Scientist: The target is an IS30 family transposase from Bacilli, possibly just one domain of it: MTYTHLTPNELVMIEAYFHQETPVAIVAKQLKRGRQTIYNVYNFLKCGGTALEYFEQYKENKRRCGRTEIIFPAEKRIH

The starting binder is an antibody Fv, numbered sequentially along each chain: VH: QVQLQQPGAELVMPGASVKLSCKASGYTFTNYAMHWVKQRPGEGLEWIGEIYPALGFTNDNQKFKGKATLTVDKSSSTAYMQLSSLTSEDSAVYYCARASGTIFDPPGIAYWGQGTSVTVSS VL: DIQMTQSPSSLSASLGGKVTITCKASQDIGKSLAWYQHKPGKGPRLLIHYASTLQPGIPSRFSGSGSGRDYSFSISNLEPVDIATYYCLQENIDLTFGAGTKLELK

Modelled complex:
Amino acid sequence: MTYTHLTPNELVMIEAYFHQETPVAIVAKQLKRGRQTIYNVYNFLKCGGTALEYFEQYKENKRRCGRTEIIFPAEKRIH
Amino acid sequence: QVQLQQPGAELVMPGASVKLSCKASGYTFTNYAMHWVKQRPGEGLEWIGEIYPALGFTNDNQKFKGKATLTVDKSSSTAYMQLSSLTSEDSAVYYCARASGTIFDPPGIAYWGQGTSVTVSS
Amino acid sequence: DIQMTQSPSSLSASLGGKVTITCKASQDIGKSLAWYQHKPGKGPRLLIHYASTLQPGIPSRFSGSGSGRDYSFSISNLEPVDIATYYCLQENIDLTFGAGTKLELK
Repeated sequence: MTYTHLTPNELVMIEAYFHQETPVAIVAKQLKRGRQTIYNVYNFLKCGGTALEYFEQYKENKRRCGRTEIIFPAEKRIH
Repeated sequence: QVQLQQPGAELVMPGASVKLSCKASGYTFTNYAMHWVKQRPGEGLEWIGEIYPALGFTNDNQKFKGKATLTVDKSSSTAYMQLSSLTSEDSAVYYCARASGTIFDPPGIAYWGQGTSVTVSS
Repeated sequence: DIQMTQSPSSLSASLGGKVTITCKASQDIGKSLAWYQHKPGKGPRLLIHYASTLQPGIPSRFSGSGSGRDYSFSISNLEPVDIATYYCLQENIDLTFGAGTKLELK
């Protein structure tokens, strides 16, 4: 079985998990997707993207997250 | 500097339980997962599971369900693993190991304790 | 569960030589593979993550490659300090170590 693209529903769920600060490993297990796959979405979201933008960028070519300095320490939770 | 302090050895009776400790220092304890790894004498490394201290989430290897229970004490920056119903198969070195990065960073394990040698006597 | 088949189980090689160790996953792991060095009396040392990315401070004579199910790790210009056991670790969803490769010098 080759790689299956993340569905829009999965991407919306990943975006919700991201805002809840759920660890990548837990999301990976819940969705049965690789940790790197979840991390790639999380990284896109922390650079200011949305689940919809990720889905559309994937269809047309992957959006590049430049070298942004977005930092997510545990003390500075995302709301 | 990241340090993970583990007791050197534990001698335990078959059928008992033991609670292994891993005291962390040099970083913000709640920002990083803690992994546990087993190595029997003359054998390779085996992943037991990981715990995320902030909310206590765990991700456990199915093989160790019912055997190993991962917990933390955030106030003392200490991770624990309890091993239950001990048998000779549980005699091994047990490492704690900290994730390379936080929950938003790439996966990985980078910082290791020196291990606790558990001996289950007959 | 993803199983990892690491080959060979042991190696003997000459100083200054090159060795190659392989790991094969039971399914595609998307380059979620790391390589560790383990010496007696110490905790394991991370060398390579994401199949090919060298950790800071690790000499460039260590290298990794691969994708899908098949991964390779090489040490060139072997030195006495490279005597150790080497493990792959897959980190796709859960974590699985390979059985290890013990490296000895001739």

How does it sit?

Colleague: All structures and changes in binding here are predictions, not measurements. Heavy-chain CDR-H2 and CDR-H3 cover the target from around Pro23 to Tyr42. Target Arg35 forms a salt bridge with heavy-chain Glu50 and hydrogen bonds with the CDR-L3 backbone, while target Lys29 pairs with light-chain Asp94. This design is our initial reference.

Scientist: What does heavy-chain N31S/F104L/P106T do?

Colleague: Predicted binding is about the same. In CDR-H3, Leu104 keeps target Glu21 and Tyr42 but loses Phe18, while Thr106 adds target Arg35 and Gln36 to proline's contact with Tyr39. These changes may offset each other. Position 31 makes no steady contact either way.

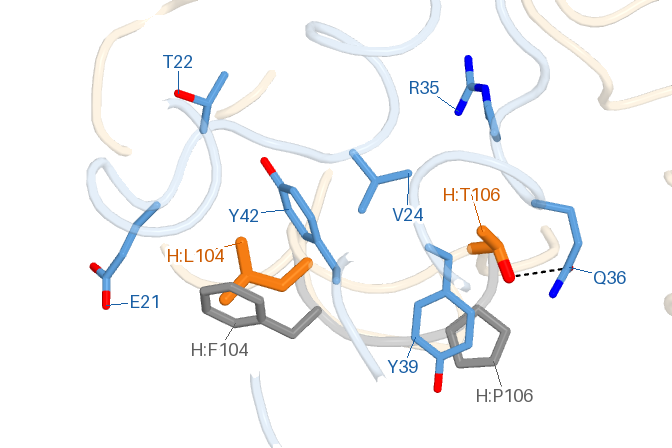
Heavy-chain F104L/P106T near target Glu21, Tyr39 and Tyr42, with old side chains gray, new ones orange and target residues blue. These views use one predicted model apiece and draw its polar contacts as dashes; the discussion ignores those that don't recur across predictions.

Scientist: And heavy-chain P107G with light-chain E91D/I93L?

Colleague: That variant is predicted to weaken binding. Gly107 loses proline's packing against target Arg35. In CDR-L3, Leu93 keeps target Arg33 but lets go of Lys29 and Lys32, while position 91 still only grazes Arg35. Either loss of packing could be responsible.

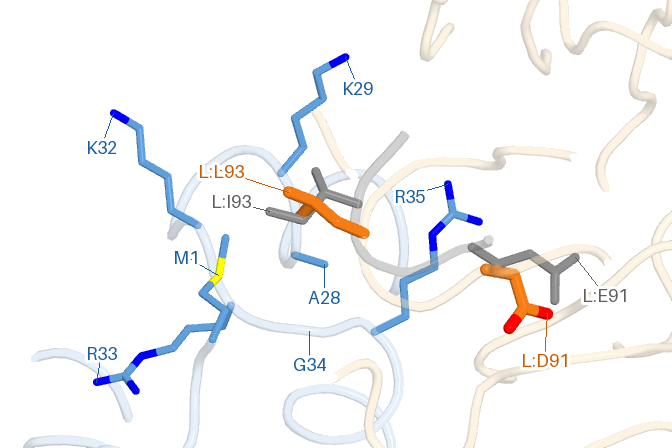
Light-chain E91D/I93L beside target Lys29, Lys32, Arg33 and Arg35.

Scientist: What about heavy-chain N59E with light-chain Y50H?

Colleague: The pair is predicted to destabilize the complex. Asn59 in CDR-H2 hydrogen-bonds to target Lys29; glutamate merely rests against Lys29 and Ile26, forming no salt bridge despite its charge. His50 still meets target Gln36, with a smaller ring. A new salt bridge from heavy-chain Asp105 to target Lys46 apparently cannot compensate.

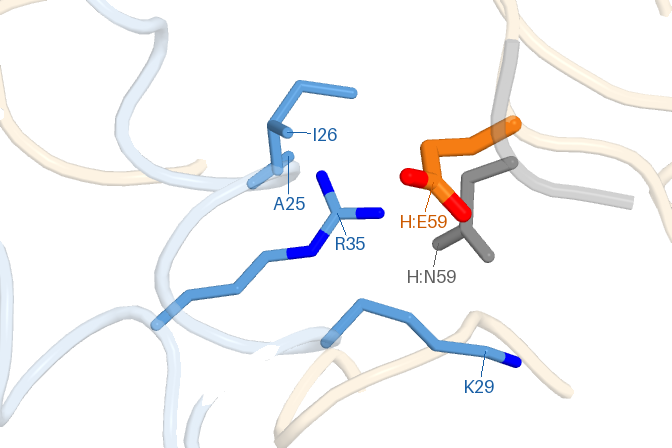
Heavy-chain N59E near target Ile26 and Lys29.

Scientist: How does light-chain Y50R/E91W fare?

Colleague: It is predicted to weaken binding. Arg50 in CDR-L2 leaves target Gln36 for Tyr39, and bulky Trp91 makes only glancing contact. The pose shifts, and despite gains elsewhere, light-chain Ile93 loses its packing on target Lys29, Lys32 and Arg33, a plausible cost.

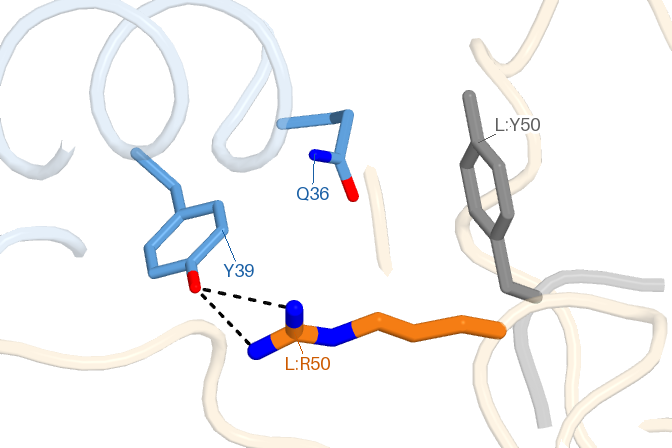
Light-chain Y50R with target Gln36 and Tyr39.

Scientist: And heavy-chain Y52F/I103S/D105S?

Colleague: This is predicted to strengthen binding, and it becomes the reference. Phe52, lacking tyrosine's hydroxyl, adds target Ile26 to its contacts with Pro23 and Ala25, a nonpolar patch suited to a plain ring. Ser103 stays against target Pro23 and gains a backbone-to-backbone hydrogen bond with Val24 as the pose shifts. Position 105 remains peripheral. The smaller serine at 103 may let the backbone approach, but no replacement is isolated.

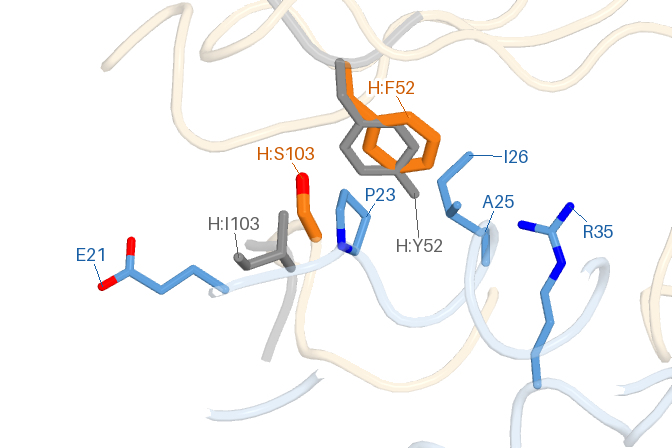
Heavy-chain Y52F/I103S around target Pro23, Ala25 and Ile26.

Scientist: What happens with heavy-chain E50D/S105Q?

Colleague: It is predicted to destabilize the complex greatly. Asp50 retains the salt bridge to target Arg35, and Gln105 only brushes target Tyr39, but heavy-chain Asn59 loses its hydrogen bond to target Lys29. Aspartate is one methylene shorter, so reaching the arginine may strain the surroundings.

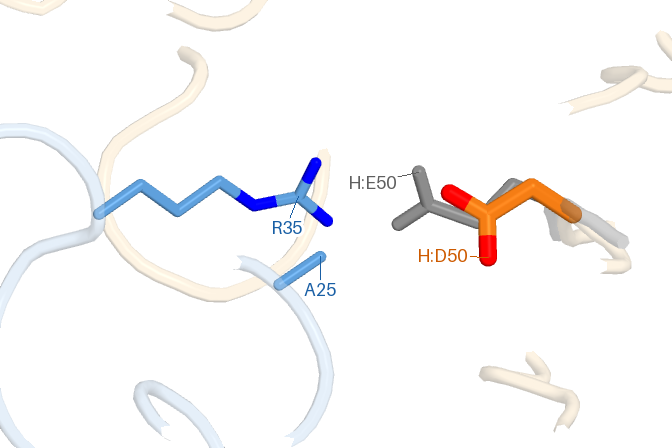
Heavy-chain E50D beside target Ala25 and Arg35.

Scientist: How about heavy-chain P106I with light-chain D28S/S32R?

Colleague: Together they are predicted to weaken binding. Ile106 adds target Gln36 to its Tyr39 contact, but the pose moves: light-chain Tyr50 loses target Gln36, and heavy-chain Pro107 loses target Arg35. The larger residue may displace its neighbours. In CDR-L1, Ser28 drops a faint contact with target Tyr3, and Arg32 stays marginal.

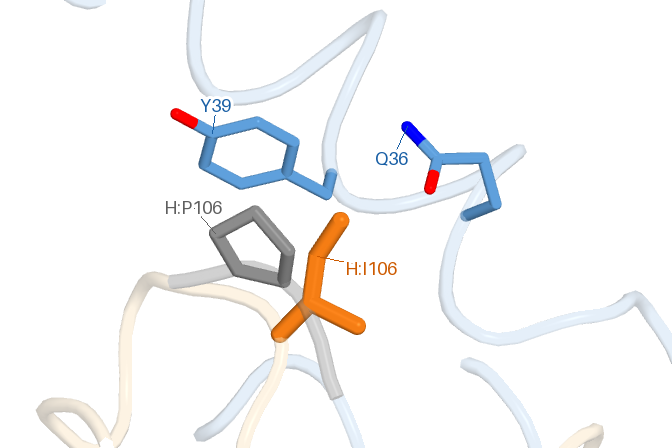
Heavy-chain P106I with target Gln36 and Tyr39.

Scientist: And heavy-chain P106Y with light-chain Y50R/I93V?

Colleague: These are predicted to destabilize the complex. Tyr106 reaches target Gln36 as well as Tyr39, but in the shifted pose Arg50 only skims both. The shorter Val93 keeps target Lys29 while losing Lys32 and Arg33. Thinner light-chain packing could explain the result.

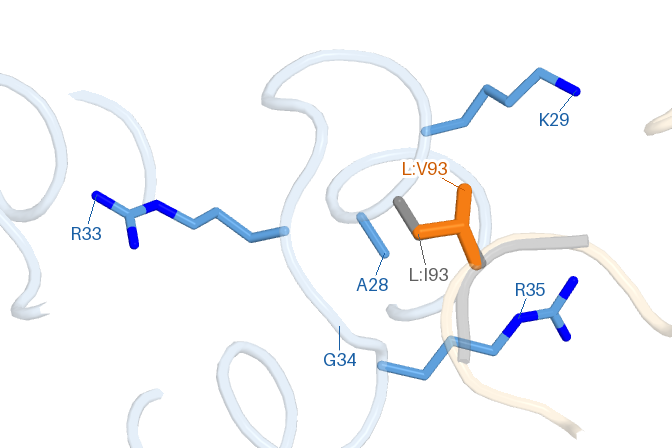
Light-chain I93V near target Lys29, Arg33 and Arg35, with the old binder laid onto the new pose.

Scientist: What comes of heavy-chain T58L/F104L with light-chain Y50F?

Colleague: Predicted binding hardly changes, so the reference stays. Leu104 gives up target Thr22 and Pro23 but holds Glu21 and Tyr42, and position 58 remains at the fringe by target Ile26. Phe50 meets target Gln36 as tyrosine does, suggesting that the hydroxyl is dispensable.

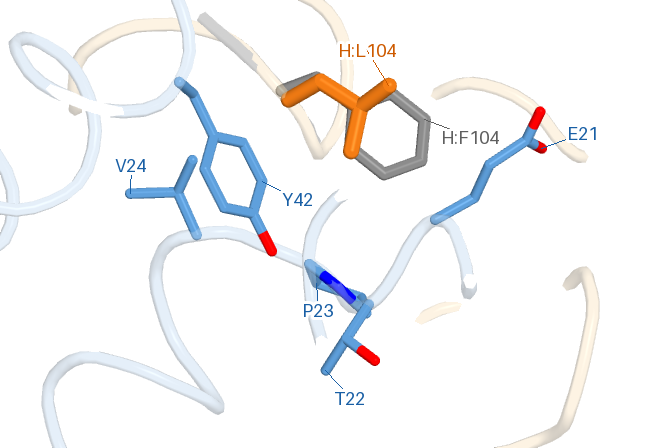
Heavy-chain F104L near target Glu21, Thr22, Pro23 and Tyr42.

Scientist: And heavy-chain L55Q/F104Y?

Colleague: The pair is predicted to stabilize the complex and is carried into a new reference. Leu55 in CDR-H2 has no steady contact, whereas glutamine lies against target Pro23 and hydrogen-bonds to the Glu21 backbone. Tyr104 keeps phenylalanine's contacts, bonds to that backbone too, and reaches target Ile70 and Phe72. With the pose shifted, heavy-chain Thr102 engages target Glu69 and Ile70. Both new side chains can donate hydrogen bonds, which probably suits this loop, though their shares cannot be separated.

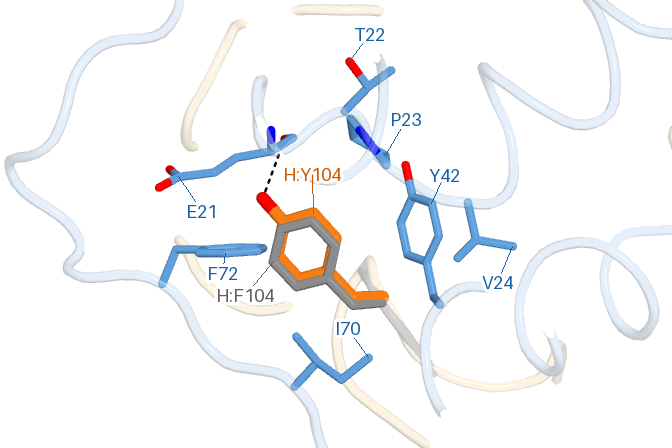
Heavy-chain F104Y among target Glu21, Tyr42, Ile70 and Phe72, with the old binder laid onto the new pose.

Scientist: What about heavy-chain F57Y with light-chain G30E?

Colleague: The prediction is essentially unchanged. Tyr57 covers target Pro23 and Ile26 just as phenylalanine does. Glu30 gives CDR-L1 a contact with target Tyr3 and a hydrogen bond to Thr37, but heavy-chain contacts with target Glu69 and Ile70 disappear, perhaps cancelling the gain.

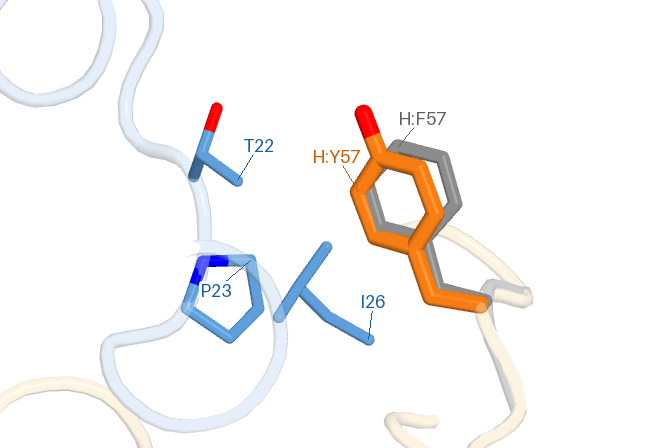
Heavy-chain F57Y beside target Pro23 and Ile26.

Scientist: And heavy-chain E50D with light-chain D94S?

Colleague: This is predicted to weaken binding sharply. Asp50 again bridges to target Arg35, but uncharged Ser94 forfeits the salt bridge to target Lys29, and light-chain Ile93 slips off that lysine too. Both variants containing E50D suffer large predicted losses, which points to side-chain length, although each carries another replacement.

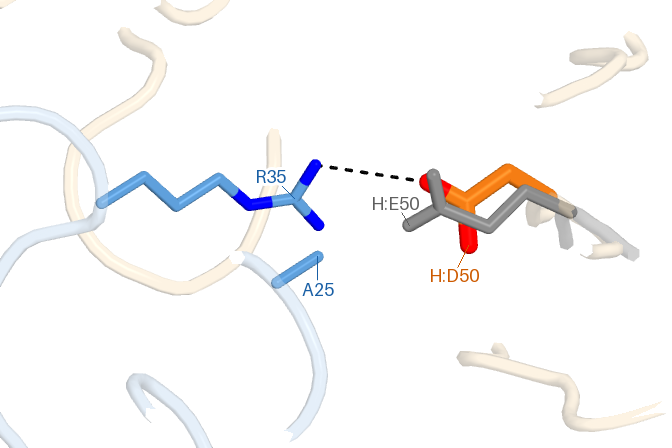
Heavy-chain E50D near target Ala25 and Arg35.

Scientist: How does heavy-chain F52H/Y104T compare?

Colleague: It is predicted to bind about as well as the reference. Yet His52 loses target Ala25, Thr104 retains only target Tyr42, and heavy-chain Thr102 releases target Glu69 and Ile70. The contacts don't explain this tolerance, which cautions against calling Tyr104 essential.

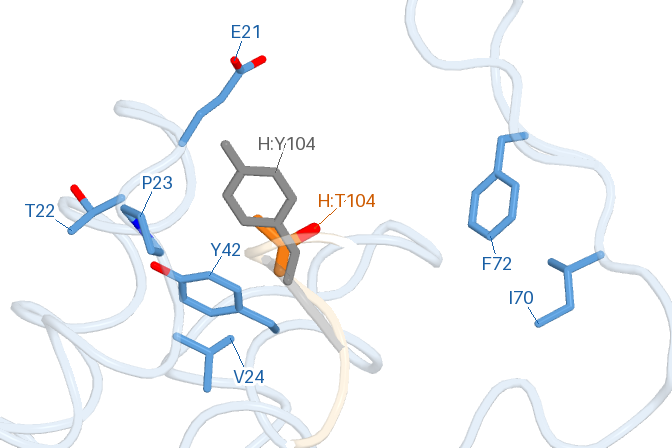
Heavy-chain Y104T with target Glu21, Tyr42, Ile70 and Phe72.

Scientist: What of heavy-chain F57Y with light-chain G30E/S32Q?

Colleague: Predicted binding stays level. Tyr57 again preserves the ring's contacts, and Glu30 meets target Tyr3, now without the hydrogen bond. Gln32, like serine, only grazes target Gln36, while light-chain Tyr50 loses its packing there, so that contact alone seems not to be decisive.

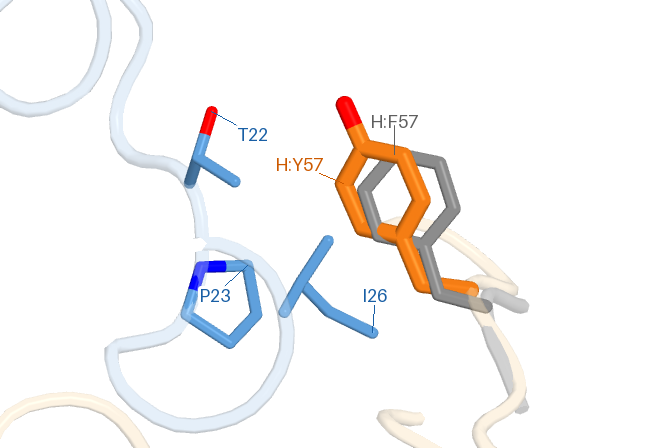
Heavy-chain F57Y near target Thr22, Pro23 and Ile26.

Scientist: And heavy-chain N31V/E50Q/P106F?

Colleague: That combination is predicted to destabilize the complex. Gln50 has glutamate's length without its charge, so the salt bridge to target Arg35 becomes a hydrogen bond, a likely cost. Phe106 meets target Tyr39 as proline does, and Val31 loses faint contacts with target Ile71 and Phe72.

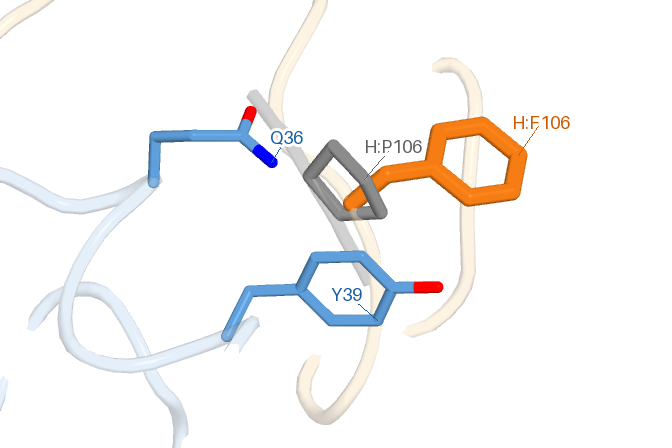
Heavy-chain P106F beside target Gln36 and Tyr39.

Scientist: What does heavy-chain E50P/T58Q with light-chain S32N give?

Colleague: It is predicted to weaken binding severely. No reliable pose emerges, so the new contacts are unknown. Positions 58 and 32 are marginal in the reference, making Pro50 the main suspect: it cannot pair with target Arg35 and may distort its own strand.

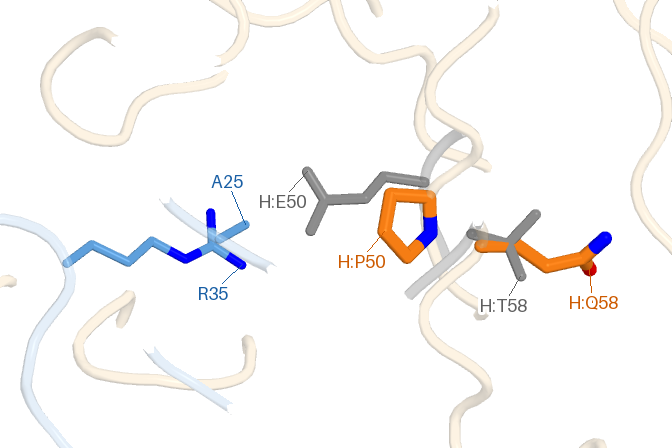
Heavy-chain E50P/T58Q with target Ala25 and Arg35.

Scientist: And heavy-chain Y104M with light-chain Y50G/I93G?

Colleague: The variant is predicted to weaken binding, and the pose shifts. Met104 touches target Phe18, Glu21 and Tyr42 but loses tyrosine's hydrogen bond and wider reach. Gly50 leaves target Gln36, and Gly93 keeps only its backbone bond to target Arg35. Since position 104 tolerates smaller residues in other variants, the glycines seem the likelier cause.

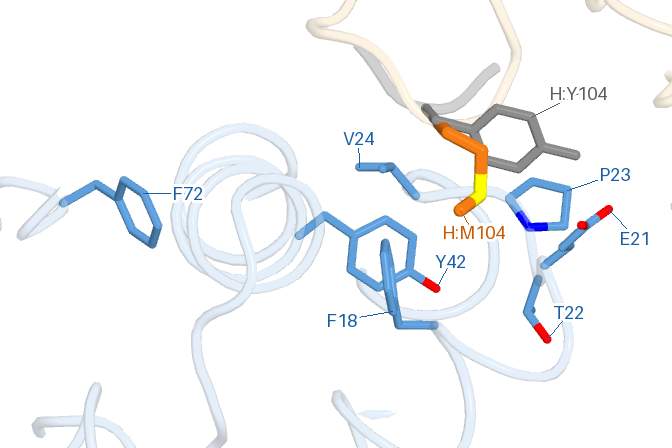
Heavy-chain Y104M near target Phe18, Glu21 and Tyr42.

Scientist: Which design comes out best overall?

Colleague: The one carrying heavy-chain Y52F/L55Q/I103S/F104Y/D105S and the original light chain. It is predicted to bind more strongly than the start, with moderate confidence in its interface. Its sequence is: VH: QVQLQQPGAELVMPGASVKLSCKASGYTFTNYAMHWVKQRPGEGLEWIGEIFPAQGFTNDNQKFKGKATLTVDKSSSTAYMQLSSLTSEDSAVYYCARASGTSYSPPGIAYWGQGTSVTVSS VL: DIQMTQSPSSLSASLGGKVTITCKASQDIGKSLAWYQHKPGKGPRLLIHYASTLQPGIPSRFSGSGSGRDYSFSISNLEPVDIATYYCLQENIDLTFGAGTKLELK

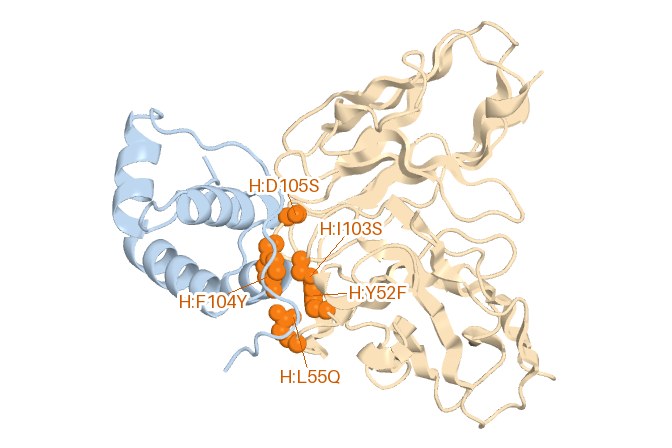
The whole final complex, with the target pale blue, the binder pale orange and side chains that differ from the start as orange spheres.

Scientist: So what does this target want from a binder?

Colleague: The predictions favor acidic partners for its basic residues: heavy-chain Glu50, with both its length and charge, for target Arg35, and light-chain Asp94 for target Lys29, supported by a hydrogen bond from heavy-chain Asn59. They favor rings at heavy-chain 52 and 57 over target Pro23 and Ile26, and isoleucine at light-chain 93 along target Lys29, Lys32 and Arg33.

Heavy-chain Gln55, Ser103 and Tyr104 add hydrogen bonds to the target backbone at Glu21 and Val24, though each arrives with other replacements and position 104 is forgiving. Near target Arg35, Gln36 and Tyr39, the predictions favor a compact residue at heavy-chain 106, proline at 107, and tyrosine or phenylalanine at light-chain 50.

With the caveat that these replacements all come in combinations, avoid shortening or neutralizing heavy-chain Glu50, putting bulk at heavy-chain 106, and giving up the light-chain contacts of Ile93 and Asp94.